An aspartate stands on a helix of the target, a SnoaL-like domain-containing protein from Hyphomicrobiales, with greasy side chains beside it and a strand and loops nearby. The binder facing this site is an antibody Fv. Structures and effects on binding alike are a prediction model's plausible guesses, and none has been measured.

The target, possibly one domain of the full protein: MSGRLTIEKVLGAVDAYISGVARQDREALIRLFAGTAHITGIDEGTMVSVPRDRWIEAVCAPERAGAGSLDYRITSLDVAETVAVVVVRTFYGSFAYADVLTLLGEQDAVRVTGKTFHQYDATADQTPDLLI

The starting binder: VH: DVQLQESGPSLVKPSQTLSLTCSVTGDLILLRPWSWIRKFPGNRLEYMGFVMVSGGAEYNPSLKSRISITRDTSKNQYYLDLNSVTTEDTATYYCANNPFTYWGQGTLVTVSA VL: DIVLTQSPATLSVTPGNSVSLSCRASQSVSNFLHWYQQKSHESPRLLIKYRSTLLSGIPSRFSGSGSGTDFTLSINSVETEDFGMYFCQQRRSFPQTFGGGTKLEIK

Predicted starting complex, target first:
């Protein structure tokens, strides 16, 4: 079936997400995230829902160079035909996160249709437990 | 409890390939990146590279095309291959998870004729 | 690559005294600066992440400060188990780089 996701394609999308943020690769993030995607969560006490392009502009801003980390860990992954969900523990700035990514397979491409995140308290031990 | 252990030869001749294995217990290597670091005589540490969850790898540019980091998820192991070694590659080699909270014990590899 | 310069190379101290170890970066690393301890015949141990956050189980006599290009690891009232090598590491830019280390030894 055209657009069928595999674990391999989902893992590739996770790598593209992590690398795109860490390297501030605007074009890679545009290719990965659907144009209608939102990034939603509680950011230091305030709920935000940021459209893809504004989120990309924010993470790719020159003053945020080095904020994205190549440290990450998948804690949950489920694939159902053309859709998937993956939960990834990530680091950005001085905070740790649980990022929930929803994915859709489109022909030969994988798109992130949304990211919902939890931000951990910066004052706590933020070395995430190796949850599996 | 995550544990990492390096294994491989302790002596390698110049121009050969240095090959090391990291065996991981207490975590699945599929789910996160895993790194190789080395410590030279004189206490200089060098980050060598890591393997990502897709199986792709990223390498320190100083090692160029001499380095390969791969994995076997069925054995829960990942590997370092360093080609065309010289005596300057003599070092203690460590495997570690990417936030470097867990390290192997290290293995000294001497490159000598 | 970002170069980290640690000073002094060797620091001799009598247990009970306090010390400060310096790490200077060739360009700003913001707060993406981490500290490791390595004792003889052991693997490195992460002490402090992101300039000043102590890892669980690290004694409160350790602290980190600084920002940008100048960073300090402080040990208040050095204990005998603190002797060994201390390395700083930046993780702002790939490849991550380490300082040359400071050896803390008994005077």
């Amino acid at each position: 079936m055209s657009g069928r996701l595999t674990i391999e394609k989902v893992l590739g999308a996770v790598d593209a997400y992590i690398s795109g943020v860490a390297r501030q690769d605007r074009e890679a993030l545009i290719r990965l995230f659907a144009g209608t995607a939102h990034i939603t969560g509680i950011d230091e006490g305030t709920m935000v829902s940021v459209p893809r392009d504004r989120w990309i502009e924010a993470v790719c801003a020159p003053e945020r160079a080095g904020a994205g980390s190549l440290d990450y860990r998948i804690t949950s992954l489920d694939v159902a035909e053309t859709v998937a969900v993956v939960v990834v523990r990530t680091f950005y700035g001085s905070f740790a996160y649980a990022d929930v990514l929803t994915l859709l397979g489109e022909q030969d491409a994988v798109r992130v249709t949304g990211k919902t995140f939890h931000q951990y308290d910066a004052t706590a031990d933020q070395t995430p437990d190796l949850l599996i | 409890d995550v544990q990492l252990q390096e294994s491989g030869p302790s002596l390698v001749k110049p121009s050969q390939t240095l090959s090391l294995t990291c065996s991981v217990t207490g975590d699945l290597i599929l789910l996160r990146p895993w790194s190789w670091i080395r410590k030279f005589p004189g206490n200089r540490l060098e980050y060598m590279g890591f393997v990502m969850v897709s199986g792709g790898a990223e390498y320190n540019p100083s090692l160029k095309s001499r380095i390969s980091i791969t994995r076997d998820t069925s054995k829960n192991q990942y590997y370092l291959d360093l080609n065309s070694v010289t005596t300057e590659d003599t070092a203690t080699y460590y495997c570690a998870n990417n936030p470097f909270t867990y390290w192997g014990q290290g293995t000294l590899v001497t490159v000598s004729a | 690559d970002i170069v980290l310069t640690q000073s002094p190379a060797t620091l001799s101290v009598t247990p009970g005294n306090s010390v400060s170890l310096s790490c200077r970066a060739s360009q700003s690393v913001s707060n993406f600066l981490h500290w490791y301890q390595q004792k003889s015949h052991e693997s490195p141990r992460l002490l402090i992440k992101y300039r000043s956050t102590l890892l669980s189980g690290i004694p409160s006599r350790f602290s980190g400060s600084g920002s940008g290009t100048d960073f300090t690891l402080s040990i208040n009232s050095v204990e005998t188990e603190d002797f060994g090598m201390y390395f700083c590491q930046q993780r702002r830019s790939f490849p991550q780089t380490f300082g040359g280390g400071t050896k803390l030894e008994i005077k």

Numbering is sequential along each chain. H: and L: mark the binder's heavy and light chains, and unprefixed residues are the target's. The aspartate is D15, which CDR-H2 meets while CDR-H1 lies along the strand at R73 and I74. Each mutant is made from, and compared with, the incumbent, the best design so far.

What does H:S54->L do to the predicted strength of the complex?

Result: Weakens it greatly. The CDR-H2 serine sits against D15 and hydrogen-bonds to it through both side chain and backbone. With leucine, the model cannot place the binder reliably. A bulky, greasy group probably fits badly so close to the helix and its carboxylate.

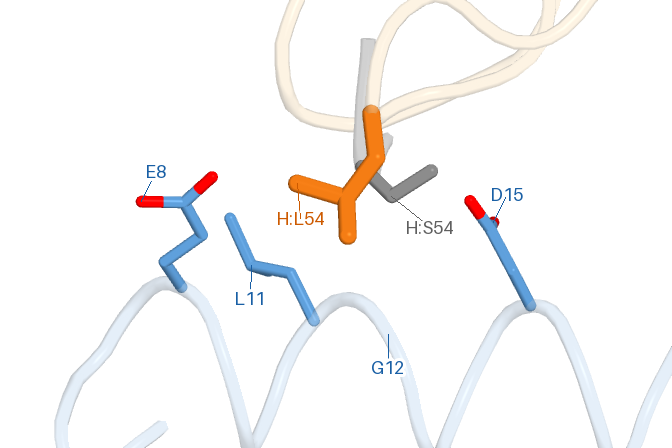
H:S54->L near E8, L11, G12 and D15, with the old side chain gray, the new one orange and target residues blue. In every panel, a dashed line is a polar contact in that particular model; the description keeps to bonds found in a majority of the models.

Is the combination of H:L31->R, H:S54->N, H:E58->T and L:R92->V predicted to be enhancing, neutral or detrimental for affinity?

Result: Strongly detrimental. In the incumbent, H:L31 lies against I74 with a hydrogen bond between their backbones, H:S54 bonds to D15, H:E58 forms a salt bridge with R23, and L:R92 bonds to the backbone of A65. The mutant has no dependable pose, and with four contacts disturbed together, no single substitution can be blamed.

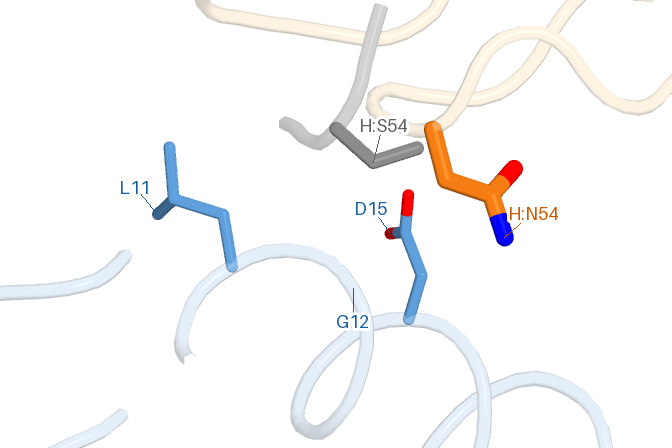
H:S54->N beside L11, G12 and D15.

Does H:S54->T give better predicted affinity than the incumbent has?

Result: No, far poorer. Threonine keeps a hydroxyl that could bond to D15, yet the binder's placement again becomes uncertain. It adds only a methyl branch, which suggests that there is very little room here.

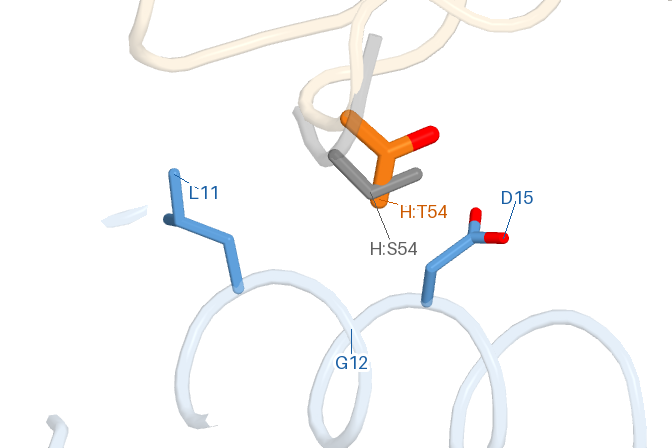
H:S54->T next to L11, G12 and D15.

How does H:V53->D change the modelled strength of the complex?

Result: Weakens it sharply. This CDR-H2 valine nestles among L11, Y72 and I74, and its backbone hydrogen-bonds to Y72. No trustworthy pose emerges with aspartate. Burying a charge in that hydrophobic patch, close to the acidic D15, is likely to be costly.

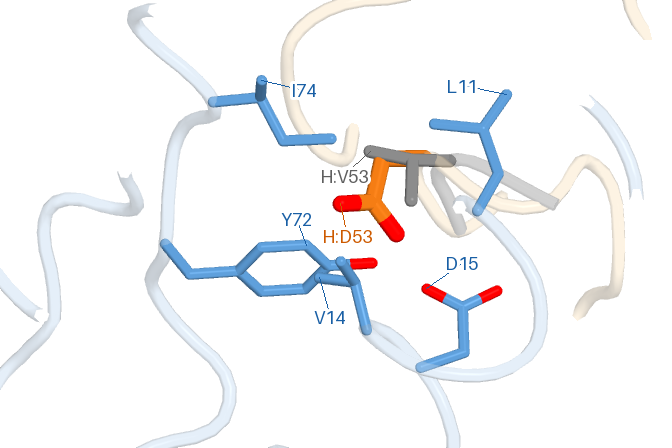
H:V53->D laid onto the incumbent's pose, among L11, V14, D15, Y72 and I74.

Taken together, are H:R32->K, H:F50->R, H:Y102->H and L:L55->T expected to be enhancing, neutral or detrimental?

Result: Detrimental. H:R32 rests against the like-charged R73 and H:F50 against L70, while the other two positions make no lasting contact. The model is unsure where the mutant sits. Lysine preserves the charge conflict and arginine puts a charge beside a leucine, but these possible causes cannot be separated.

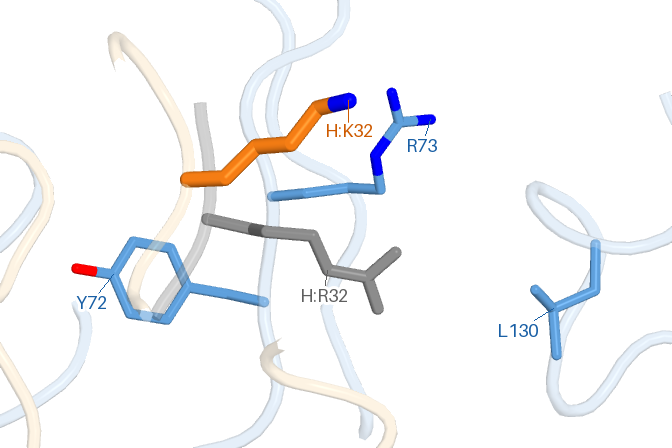
H:R32->K with Y72, R73 and L130.

Is L:S56->T predicted to bind better than the incumbent?

Result: No, about equally. The CDR-L2 serine has no consistent contact, and threonine only grazes Q126. A conservative change at the rim seems to matter little, and the starting design remains the incumbent.

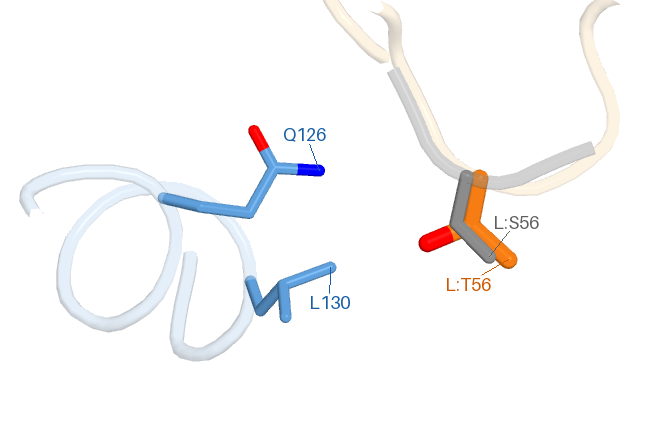
L:S56->T near Q126 and L130, with the old binder laid onto the new pose.

What is L:T53->I expected to do to the strength of the complex?

Result: Strengthens it. Threonine at this CDR-L2 position has no stable hold on the target, whereas isoleucine brushes S94, A122 and A124. A little more hydrocarbon may suit these small side chains, though the contacts are light. The mutant becomes the incumbent.

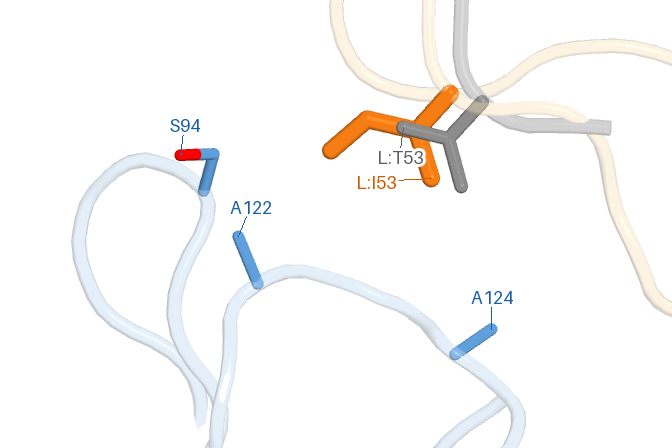
L:T53->I facing S94, A122 and A124.

How does L:Y50->V classify for predicted affinity: enhancing, neutral or detrimental?

Result: Neutral. The CDR-L2 tyrosine leans on F91 and S94, and valine reaches only S94. Elsewhere, L:F94 gains contact with R23. Either the ring contributes little or the new contact offsets its loss. The incumbent keeps its tyrosine.

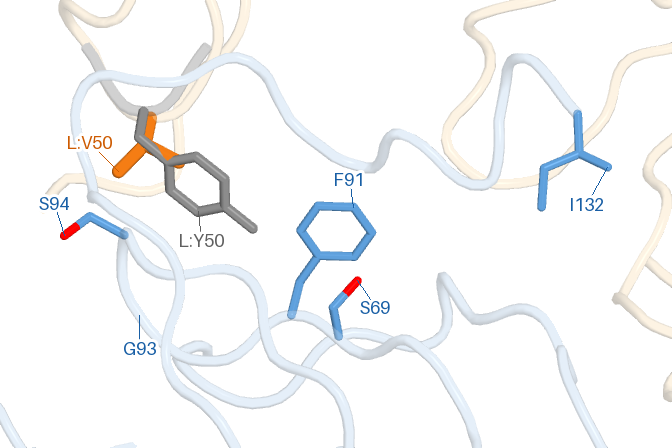
L:Y50->V with S69, F91, G93 and S94.

Does L:Q96->E improve on the incumbent's computed affinity?

Result: Yes, it does. Neither glutamine nor glutamate at this CDR-L3 position holds a contact with the target, so the contacts do not explain the gain. The substitution is carried forward.

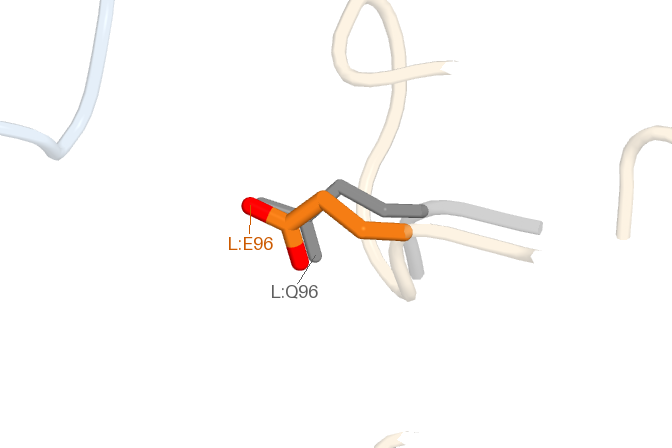
L:Q96->E, with no target residue close enough to be drawn.

What happens to the predicted strength of the complex with L:R92->N?

Result: Nothing notable. The CDR-L3 arginine lies along A65 and G66 and hydrogen-bonds to the A65 backbone. Asparagine loses the bond and only skims both residues, so neither that bond nor the positive charge appears essential. The incumbent is unchanged.

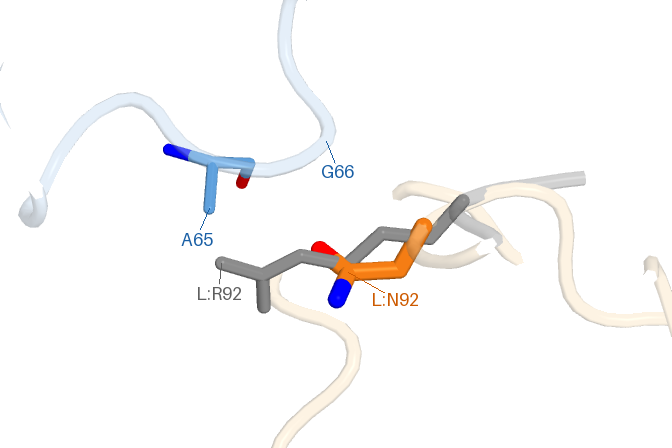
L:R92->N beside A65 and G66.

Is the modelled effect of H:R32->L on affinity enhancing, neutral or detrimental?

Result: Enhancing. Arginine in CDR-H1 holds a positive charge close to R73. Leucine still presses against R73, presumably without the repulsion.

The pose also shifts. H:F50 gains contact with S69, H:M52 meets L70, and H:N98 hydrogen-bonds to the L70 backbone. The light chain gives up the L:F32 contact with G66, the L:K49 salt bridge with D125 and the L:R92 bond to A65. The gain may therefore reflect the new seating as well as the removed charge. This mutant takes over as incumbent.

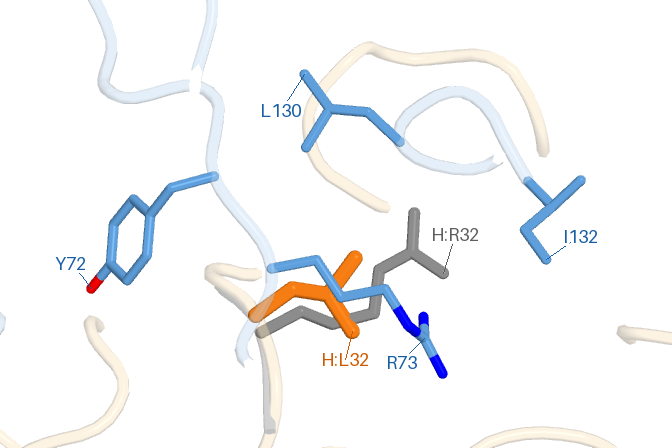
H:R32->L with Y72, R73, L130 and I132.

Do H:F100->Y, L:F32->I, L:K49->S and L:I53->Y together give better predicted affinity than the incumbent has?

Result: No, much poorer. H:F100 loses its faint touch on S69, as does the framework residue L:K49 on T127. In CDR-L1, L:F32 lies against Y92 and G93, but isoleucine merely grazes G66. L:I53 brushes S94, whereas tyrosine rests on T127.

The binder moves, breaking the H:D27 salt bridge with R73 and parting H:L31 from R73 and H:F50 from S69. These losses plausibly explain the decline, but which substitution triggers them is unresolved.

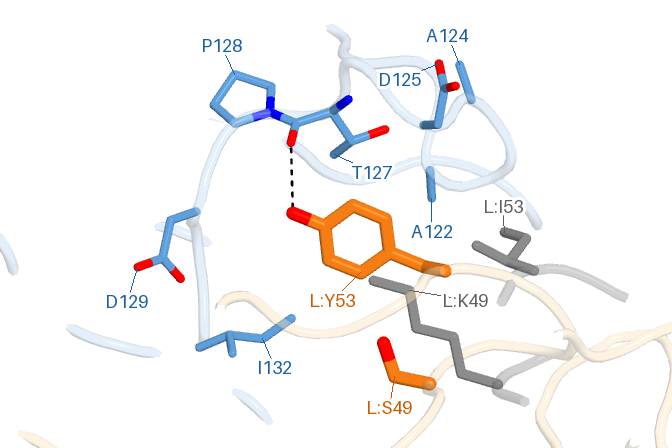
L:I53->Y and L:K49->S near A122, A124, D125 and T127.

What do H:L30->I, H:P99->A, L:L54->R and L:R92->F jointly do to the computed strength of the complex?

Result: They strengthen it. At H:30, isoleucine keeps leucine's contact with L11, and at H:99, alanine grazes D71 as proline does. The new L:R54 just reaches A124, where leucine has no regular contact. L:R92 touches A65 and shares a backbone hydrogen bond with G68, while phenylalanine lies over A65 and G66, small residues that could suit a flat ring.

Elsewhere, H:M52 trades L70 for Y72 and L:F32 regains G66, while H:L31 leaves R73 and H:F50 leaves S69. The credit belongs to the set, and all four pass into the new incumbent.

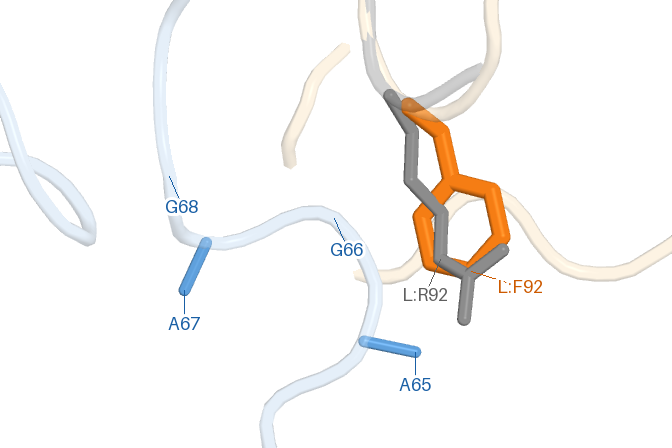
L:R92->F along A65, G66, A67 and G68.

Would the model class H:F50->G as enhancing, neutral or detrimental for affinity?

Result: Heavily detrimental. The phenylalanine ring in CDR-H2 rests on L70, and without it the model finds no convincing pose. Glycine removes a hydrophobic contact and may also loosen the binder's own structure.

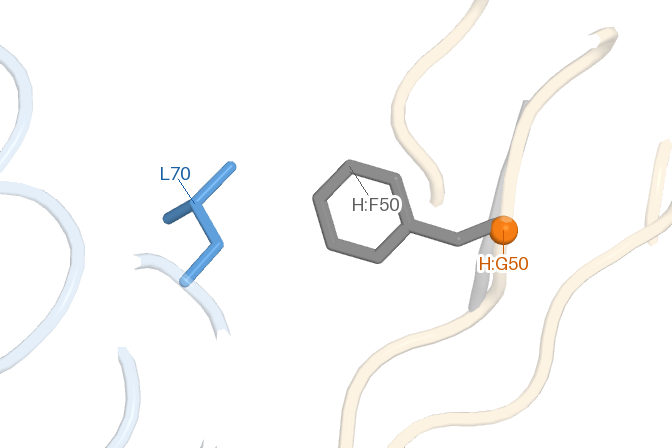
H:F50->G opposite L70.

Is H:S54->G expected to give better affinity than the incumbent has?

Result: No, about equal. Serine now touches L11 as well as D15 and makes both of its hydrogen bonds. Glycine keeps only the backbone bond to D15, which appears to be enough. Set beside leucine and threonine, tried in the starting design, this suggests that small size matters more than the hydroxyl. The incumbent keeps serine.

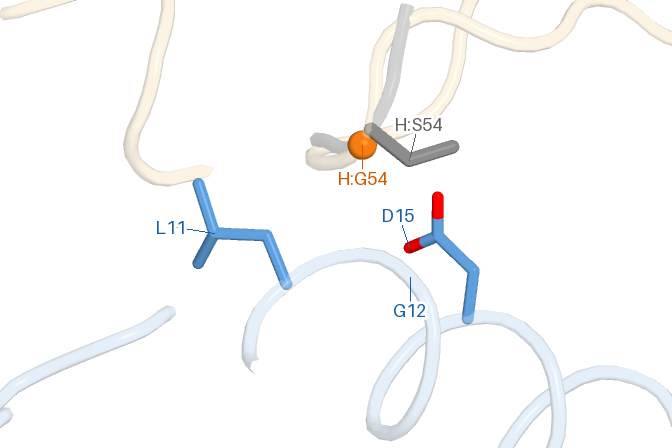
H:S54->G against L11, G12 and D15.

Which design comes out best overall?

It is the one carrying H:L30->I, H:R32->L, H:P99->A, L:T53->I, L:L54->R, L:R92->F and L:Q96->E. Its predicted binding is far better than the starting design's, and its interface is modelled with confidence.

Its sequence: VH: DVQLQESGPSLVKPSQTLSLTCSVTGDLIILLPWSWIRKFPGNRLEYMGFVMVSGGAEYNPSLKSRISITRDTSKNQYYLDLNSVTTEDTATYYCANNAFTYWGQGTLVTVSA VL: DIVLTQSPATLSVTPGNSVSLSCRASQSVSNFLHWYQQKSHESPRLLIKYRSIRLSGIPSRFSGSGSGTDFTLSINSVETEDFGMYFCQQRFSFPETFGGGTKLEIK

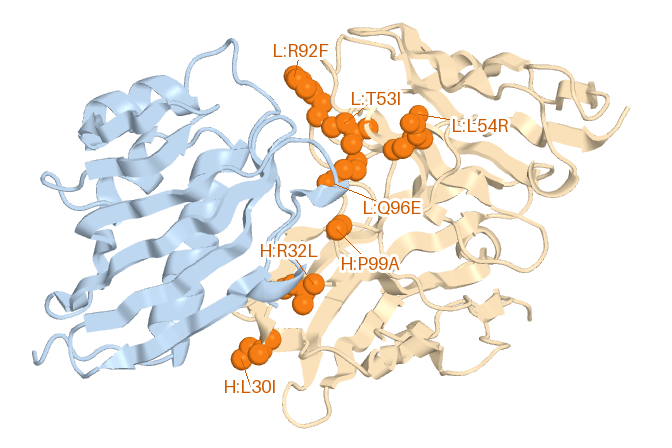
The whole final complex, target pale blue and binder pale orange, with side chains that differ from the start as orange spheres.

What does this target want from a binder?

The predictions favor a closely fitted CDR-H2: hydrophobic H:V53 among L11, Y72 and I74, a large nonpolar ring at H:50 on L70, and serine or glycine at H:54, its backbone bonded to D15. Beside R73, they prefer neutral leucine to arginine at H:32. The best design also keeps salt bridges from H:D27 to R73 and H:E58 to R23, the H:L31 backbone bond to I74, and H:M52 against D15, I18 and Y72, though none is tested alone.

The light chain seems more tolerant, at least at L:50, L:56 and L:92. The model favors isoleucine at L:53 and, for reasons unclear, glutamate at L:96. Phenylalanines at L:32 and L:92 cover the loop from A65 to A67, with their individual worth unknown.

The predictions argue against anything larger than serine at H:54, an acid at H:53, stripping the side chain from H:50, and a positive charge pressed against R73.